Biochemist: The target is a DUF3240 domain-containing protein, and the binder is a nanobody, numbered sequentially along its chain rather than by an antibody scheme.

Target: MAMHVVLIVEVEGLKSKEAFEKHLKKEGFMPILDEEFAYEGDTSTHLFSTRAFILEVTEKGLKKSGFNACKIMFQVGENPMEAYLYNLEKDIFEEVKL

Starting nanobody: EVQLVESGGGVVQPGGSLRLSCAASGFTFRYYEISWVRQAPGKGPEWVSSIGGLDLSTLYADSVKGRFTISRDNSKNTLYLQMNSLRPEDTALYYCARDVDYDPDGGFSGDLDHSSQGTLVTVSS

Structure prediction before any mutation:
Amino acid sequence: MAMHVVLIVEVEGLKSKEAFEKHLKKEGFMPILDEEFAYEGDTSTHLFSTRAFILEVTEKGLKKSGFNACKIMFQVGENPMEAYLYNLEKDIFEEVKL
Amino acid sequence: EVQLVESGGGVVQPGGSLRLSCAASGFTFRYYEISWVRQAPGKGPEWVSSIGGLDLSTLYADSVKGRFTISRDNSKNTLYLQMNSLRPEDTALYYCARDVDYDPDGGFSGDLDHSSQGTLVTVSS
């Protein structure tokens, strides 16, 4: 079953938007027309695996560029919107309430 | 490349204990739910247990509840299965796997492309 994903990235200090977006595109997340730091894609796996993939891909993209802070929000299909803030000290995204 | 390597299998008497380990590499272990799946000789694969990445929630098949404990150490990229009160019907090849689709009744319908080679557990007098 395929589900649509919308990913919104709020980032500070991104050193190379090109490097970040190249990685996202490689992993199937395309920029949404006329929106900055908004991406869309499709998934054929379950919510938990898709969540892990989104977090992993975004983290890798951020690290390929360099960044100072990042919060993301995404929706997988009709599931509730989720938000994560990158914790630089722990080197991991952590869930936050919208 | 995604790699999962199991260890800790062996031969044990009924009522005994074993601890299985699964070393992960090639992916960001801490984000992914990881599962134990087993396959007895001549049978299809059976989901055993899962542990979430970020929330660390655990789930167990009814056949192992109260006897098996799943855990993970994200600093070592390692998944564990503590198996106590082992029975002959626990005899199987045990795999760890990512991206498993499972049924609470122990059903399994997942892609094993990212599964491990397995470690054999034999429970025998």
């Amino acid at each position: 079953m395929a589900m649509h994903v919308v990913l919104i990235v709020e980032v500070e200090g991104l050193k190379s938007k090109e490097a970040f977006e190249k990685h996202l595109k490689k992993e199937g997340f395309m920029p949404i027309l006329d929106e900055e730091f908004a991406y869309e894609g499709d998934t054929s796996t379950h919510l938990f695996s898709t969540r892990a993939f989104i977090l992993e891909v975004t983290e890798k993209g951020l690290k390929k560029s360099g960044f100072n802070a990042c919060k993301i929000m995404f929706q997988v299909g009709e599931n509730p919107m989720e938000a994560y803030l990158y914790n630089l000290e722990k080197d991991i995204f952590e869930e936050v309430k919208l | 490349e995604v790699q999962l390597v199991e260890s800790g299998g062996g031969v044990v008497q009924p009522g005994g204990s074993l601890r299985l380990s699964c070393a992960a590499s090639g992916f960001t272990f801490r984000y992914y739910e990881i599962s134990w799946v087993r396959q007895a000789p001549g049978k299809g694969p059976e989901w055993v247990s899962s542990i979430g990445g970020l929330d660390l929630s655990t789930l167990y098949a009814d056949s192992v509840k109260g006897r098996f404990t799943i855990s993970r150490d994200n600093s070592k990229n390692t998944l564990y299965l503590q198996m106590n009160s082992l029975r002959p019907e626990d005899t199987a090849l045990y795999y760890c796997a990512r991206d498993v689709d499972y049924d609470p009744d122990g059903g399994f319908s997942g892609d094993l492309d990212h599964s491990s080679q397995g470690t054999l557990v034999t429970v025998s007098s």

Where is the site?

Structural biologist: It spans a target helix carrying F48, S49, A52, L55, E56 and E59, the preceding loop with H46, and strand residues including Y84, D91, I92 and F93. The structures, and every verdict on binding, are computed rather than measured. Each variant is made from and compared with the best so far, the working design.

Biochemist: Would the nanobody mutations Y31R/Y32H disrupt binding?

Structural biologist: Yes, predicted binding is severely disrupted. Binder Y31 lies against target A52, L55, E56, E59, I92 and F93, while binder Y32 touches A52 and hydrogen-bonds to E56. The variant has no reliable pose, so a positive charge near those glutamates apparently cannot make up for losing both tyrosines.

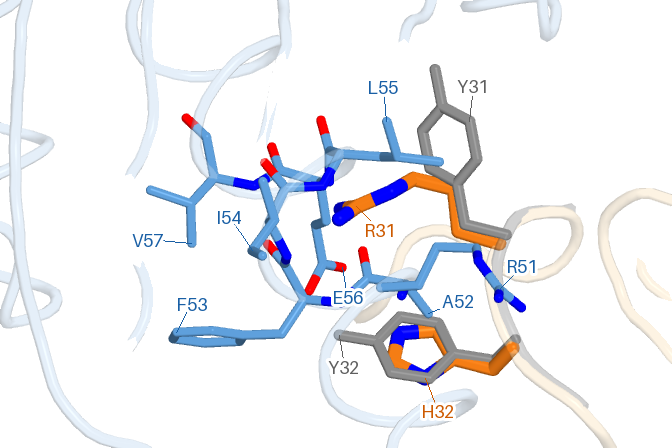
Y31R/Y32H overlaid on the earlier pose near target A52, L55 and E56, with old side chains gray, new ones orange and target residues blue. Dashes in these pictures mark polar contacts in a single prediction; only those that persist from model to model count as bonds in the text.

Biochemist: Is binding gained or reduced with Y31I alone?

Structural biologist: Greatly reduced in the prediction, with no dependable placement. Isoleucine is hydrophobic, but lacks both the broad ring and the hydroxyl of tyrosine, which hydrogen-bonds to target E59 and the backbone of F93. Hydrophobicity alone seems insufficient here.

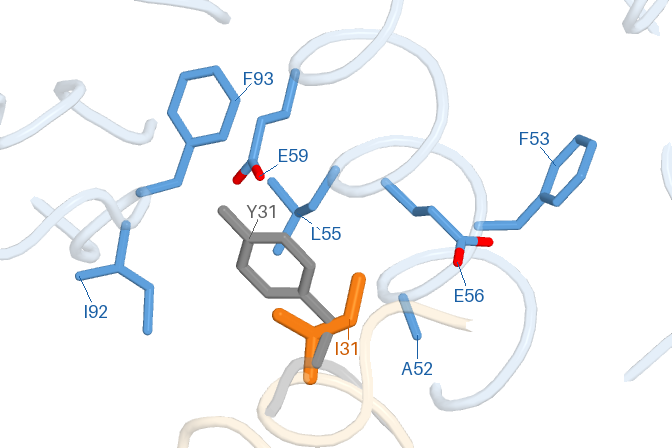
Y31I overlaid on the earlier pose beside target L55, E59, I92 and F93.

Biochemist: Is the F27L/Y31F/E33L/D101S variant stronger or weaker?

Structural biologist: Much weaker, as modelled, and its position is uncertain. Losing the hydroxyl of binder Y31 is a plausible cause. However, binder E33 and D101, which rest on target F48 and H46 respectively, change too, as does the marginal contact F27, so no single mutation takes the blame.

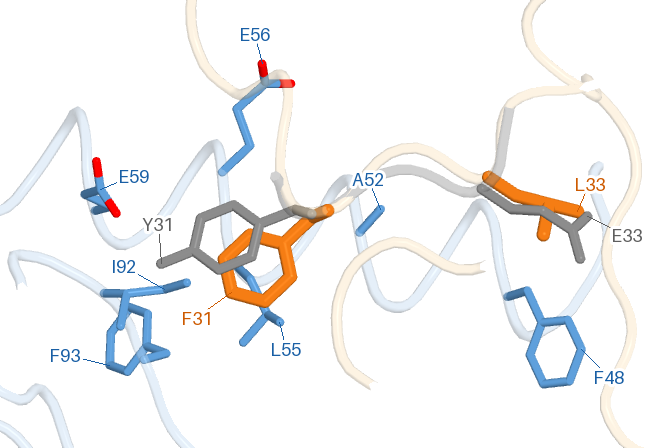
Y31F/E33L overlaid on the earlier pose near target F48, E59 and F93.

Biochemist: Would D101Y disrupt binding?

Structural biologist: No, it is predicted to enhance binding, and this becomes the working design. Both side chains lie against target H46, but an aromatic ring probably offers the histidine more surface than a small carboxylate does.

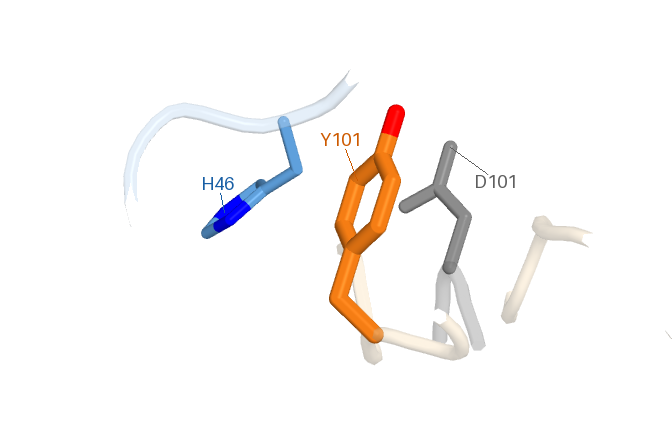
D101Y beside target H46.

Biochemist: Do we gain or lose binding with R30W/Y32K?

Structural biologist: We lose a great deal of computed binding, and no convincing pose emerges. Binder R30 forms a salt bridge with target E59, hydrogen-bonds to the D91 backbone and leans on I92. Tryptophan cannot keep that bridge, and lysine removes the ring beside target A52 and E56. Either could be responsible.

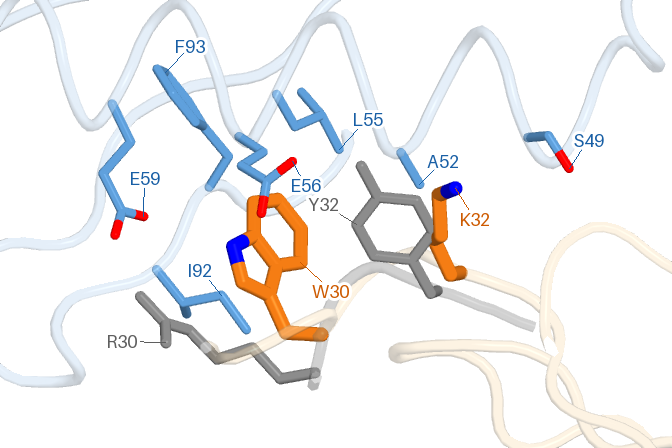
R30W/Y32K overlaid on the earlier pose near target A52, E56, E59 and I92.

Biochemist: Stronger or weaker with R30K/L56G/Y101D/L112G?

Structural biologist: Neither; predicted binding is about equal, so the working design stays. Binder K30 bridges to both target E59 and D91, and binder L54 gains contact with target L55, while D101 only grazes target H46. Gains and losses may cancel. Binder positions 56 and 112 make no lasting contact.

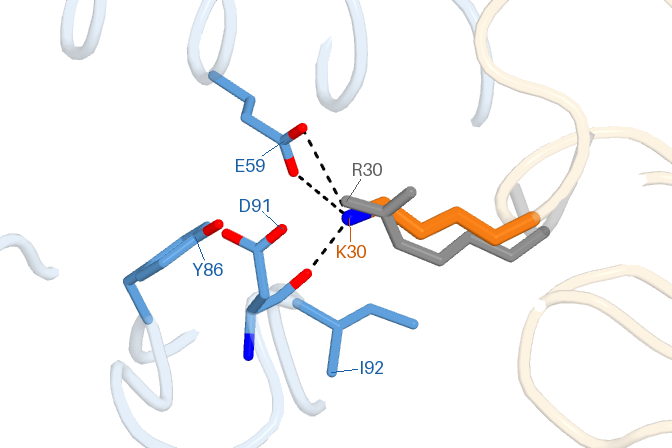
R30K among target E59, Y86, D91 and I92.

Biochemist: Would R30K/Y102L/D103N/P104E disrupt binding?

Structural biologist: No, modelled binding improves, and all four mutations are carried forward. Lysine again keeps the contacts of arginine and adds a salt bridge to target D91. Binder residues 102 to 104 have no steady contact before or after, yet binder E33 now meets target F48, L54 meets target L55, and Y101 hydrogen-bonds to target T45. The loop may settle differently, but the contributions cannot be separated.

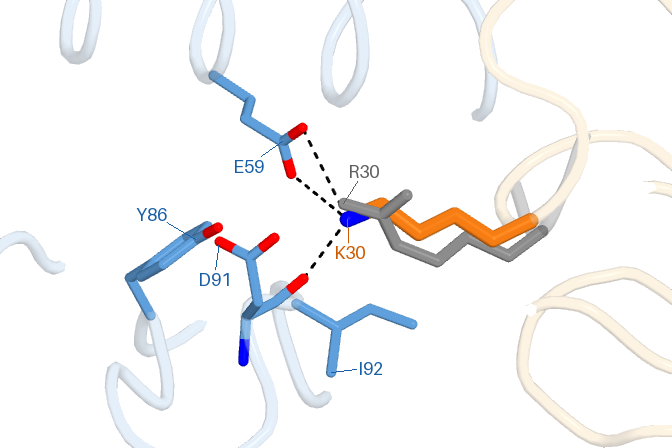
R30K with target E59, Y86, D91 and I92.

Biochemist: Is binding gained or reduced with I34L?

Structural biologist: Neither; the prediction is essentially unchanged, and the mutation is not kept. Neither of these similar side chains engages the target steadily.

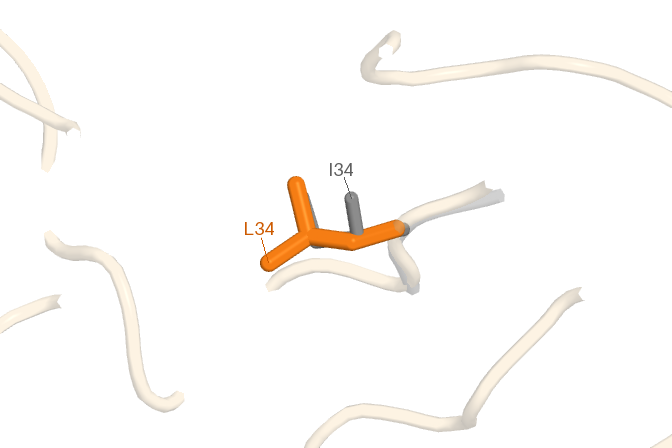
I34L, with no target residue close enough to draw.

Biochemist: Which word fits D55G, stronger or weaker?

Structural biologist: Weaker, by a large computed margin, with no trustworthy pose. Binder D55 has no persistent target contact, so the contacts don't explain this. Glycine might loosen the loop carrying binder L54.

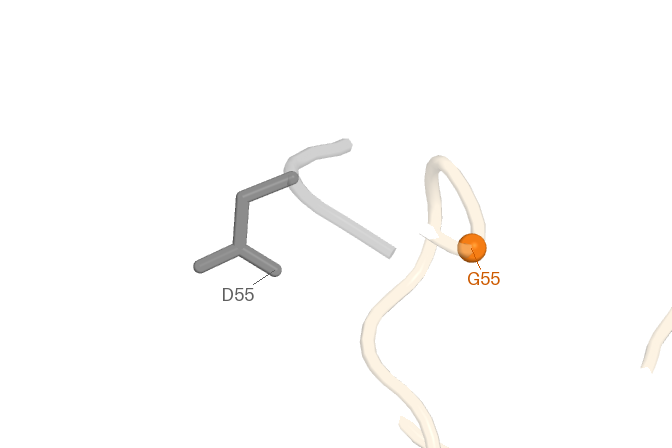
D55G overlaid on the earlier pose, with no target residue close enough to draw.

Biochemist: Would L54Y/Y101N disrupt binding?

Structural biologist: Yes, predicted binding falls sharply. Binder L54 nestles against target L55, Y84 and I92. Tyrosine hydrogen-bonds to Y84 but trades L55 and I92 for target R51 and E95, perhaps because it is too large for the hydrophobic patch. Meanwhile, binder N101 keeps only target H46, losing F48 and the hydrogen bonds to T45 and S49. Binder E33 also leaves F48.

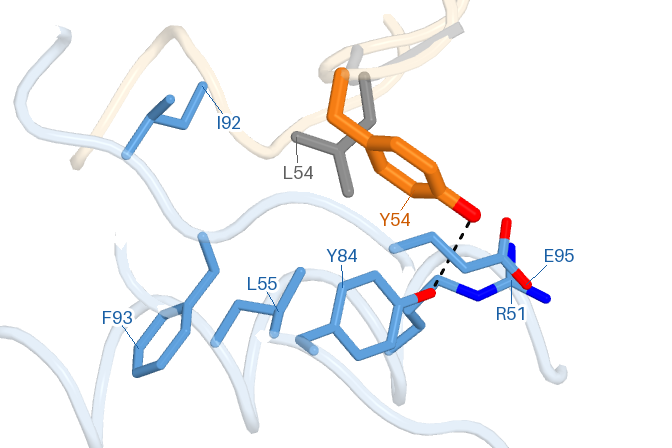
L54Y among target R51, L55, Y84, I92 and E95.

Biochemist: Does G52R raise or reduce binding?

Structural biologist: Neither; computed binding is about level, so glycine stays. Arginine reaches target F48, which glycine does not, but binder E33 loses that same ring and Y101 loses its bond to target T45. It looks like an even trade.

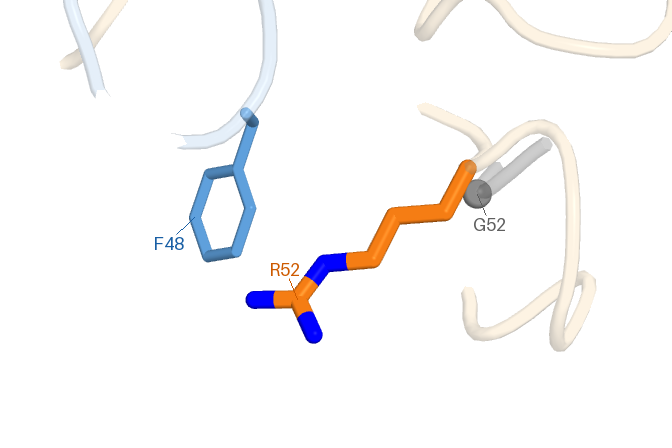
G52R beside target F48.

Biochemist: Is F27V/Y32G/E33A/V100I stronger or weaker?

Structural biologist: Far weaker in the prediction, and it cannot be placed reliably. Glycine strips away the ring and hydroxyl that binder Y32 presents to target A52 and E56, and alanine shortens the reach toward target F48. Those losses seem likelier causes than changing binder F27 and V100, which only brush the target, though none is isolated.

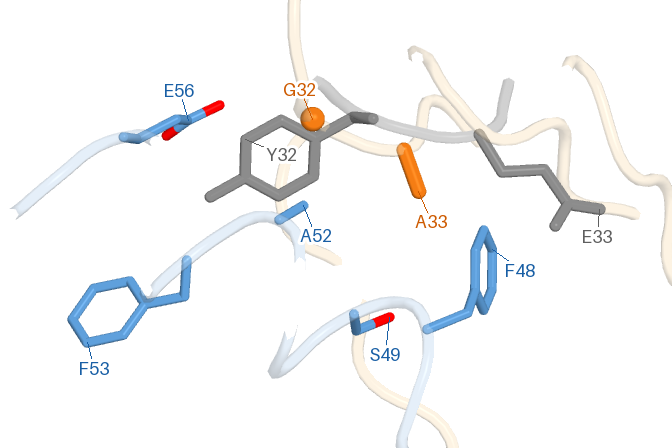
Y32G/E33A near target F48, S49, A52 and E56.

Biochemist: Would Y101F/G110M disrupt binding?

Structural biologist: No, binding is expected to strengthen, and both mutations enter the working design. Binder F101 gives up the hydrogen bonds to target T45 and S49 but lies against H46, F48 and S49, suggesting that the ring matters more than the hydroxyl. Binder position 110 makes no steady contact either way, although methionine could help indirectly.

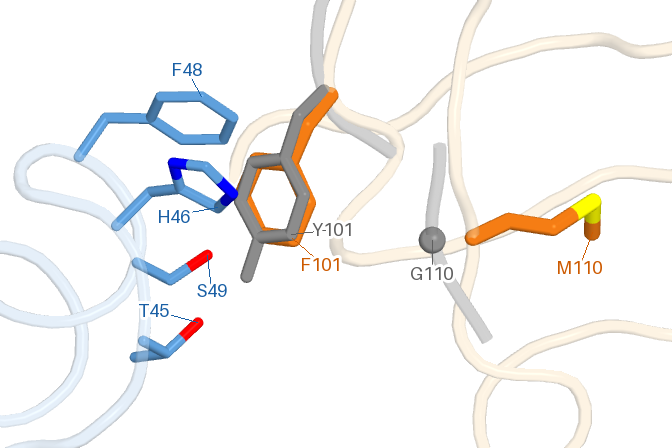
Y101F/G110M with target T45, H46, F48 and S49.

Biochemist: Is binding gained or reduced with K30S/E33P/S57G/F101Y?

Structural biologist: Reduced, as modelled. Binder S30 loses the salt bridge to target E59 and the bond to the D91 backbone, and scarcely reaches I92. Binder Y101 hydrogen-bonds to target S49 but leaves F48, and binder L54 leaves target Y84. These losses seem to outweigh new packing of binder D99 on S49. Binder P33 still meets F48, and position 57 stays out of contact.

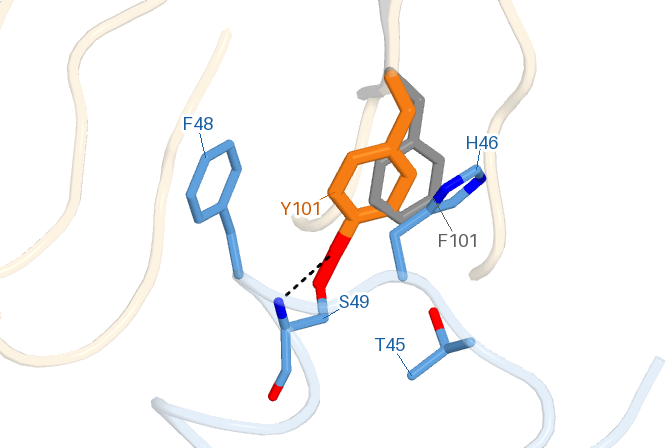
F101Y beside target T45, H46, F48 and S49.

Biochemist: Stronger or weaker with K30R/F101D?

Structural biologist: Predicted to be much weaker. Binder D101 retains target H46 but loses F48 and S49, consistent with the earlier benefit of a ring here. Binder R30 keeps the contacts of lysine but sits near the like charge of target K63, so both mutations may contribute.

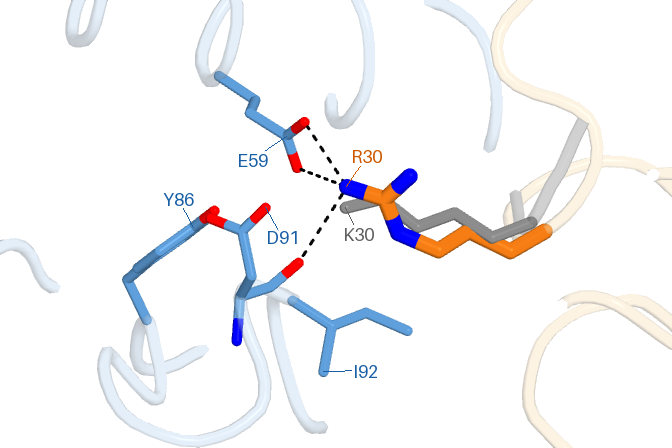
K30R among target E59, Y86, D91 and I92.

Biochemist: Would L54F/D99S disrupt binding?

Structural biologist: Yes, computed binding drops steeply. Binder S99 preserves the hydrogen bond to target S49, whereas F54 abandons target L55 and I92 and rests on R51 and Y84. That echoes tyrosine and suggests a ring fits poorly here, though losing the charge of binder D99 could also matter.

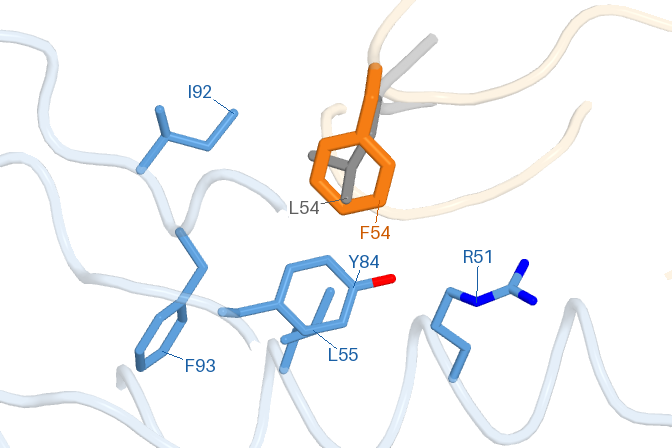
L54F among target R51, L55, Y84 and I92.

Biochemist: Is binding gained or reduced with T28I/Y31M/Y32L/F101I?

Structural biologist: Heavily reduced in the prediction, leaving no credible pose. The hydroxyls of binder T28, Y31 and Y32 all disappear, along with three aromatic rings. Target E56 and E59 probably find these nonpolar replacements poor partners.

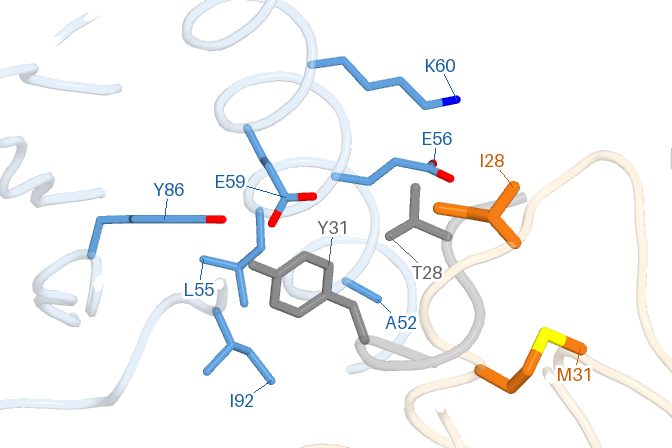
T28I/Y31M overlaid on the earlier pose near target L55, E56, E59 and K60.

Biochemist: Pick the word for F27S/Y31K: stronger or weaker?

Structural biologist: Weaker, and greatly so as modelled, with the placement again unresolved. Binder F27 only skims target E56, though it may support its own loop. Lysine could in principle pair with target E59, but seems unable to replace the broad packing of Y31.

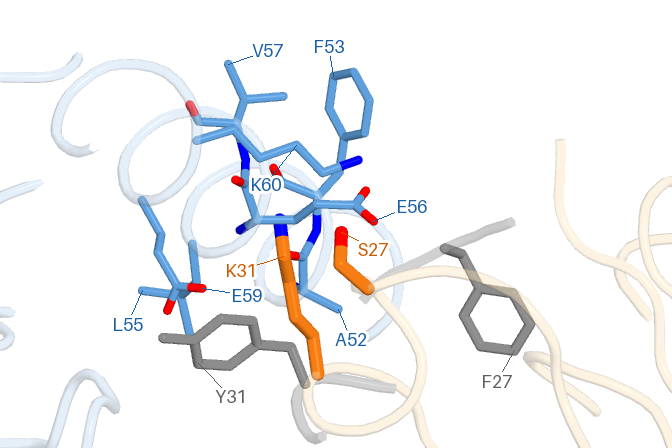
F27S/Y31K overlaid on the earlier pose near target A52, L55, E56 and E59.

Biochemist: Which design comes out best overall?

Structural biologist: The one carrying R30K/D101F/Y102L/D103N/P104E/G110M. It is predicted to bind far better than the start, with a confidently modelled interface.

Final nanobody: EVQLVESGGGVVQPGGSLRLSCAASGFTFKYYEISWVRQAPGKGPEWVSSIGGLDLSTLYADSVKGRFTISRDNSKNTLYLQMNSLRPEDTALYYCARDVFLNEDGGFSMDLDHSSQGTLVTVSS

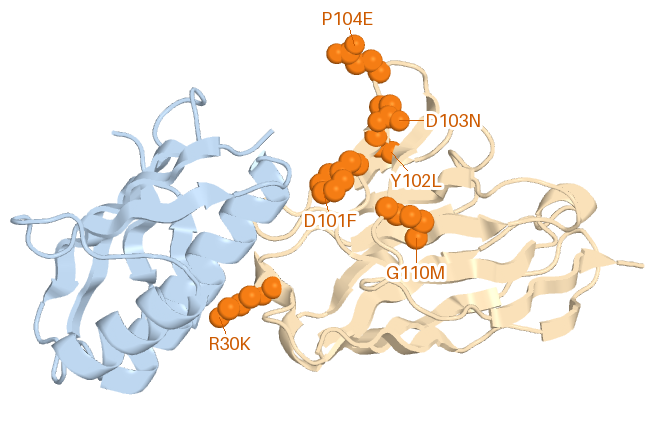
The final complex, with the target pale blue, the binder pale orange and side chains that differ from the start as orange spheres.

Biochemist: So what does this target want from a binder?

Structural biologist: The predictions favor tyrosine at binder position 31, spanning the target's helix and strand and hydrogen-bonding to both. Binder T28 and Y32 supply hydrogen bonds to target E56, and D99 supplies one to target S49. A positive side chain at binder position 30, probably best lysine, pairs with target E59. Leucine at binder position 54 suits the target's L55, Y84 and I92 patch, and an aromatic ring at 101 covers target H46, F48 and S49, with binder E33 also touching F48.

The predictions argue against replacing binder Y31 or putting glycine at 55, even though D55 makes no steady contact. Less directly, since the evidence comes from combined mutations, they also discourage losing Y32, removing the charge at 30, placing a ring at 54 or returning to a small polar residue at 101.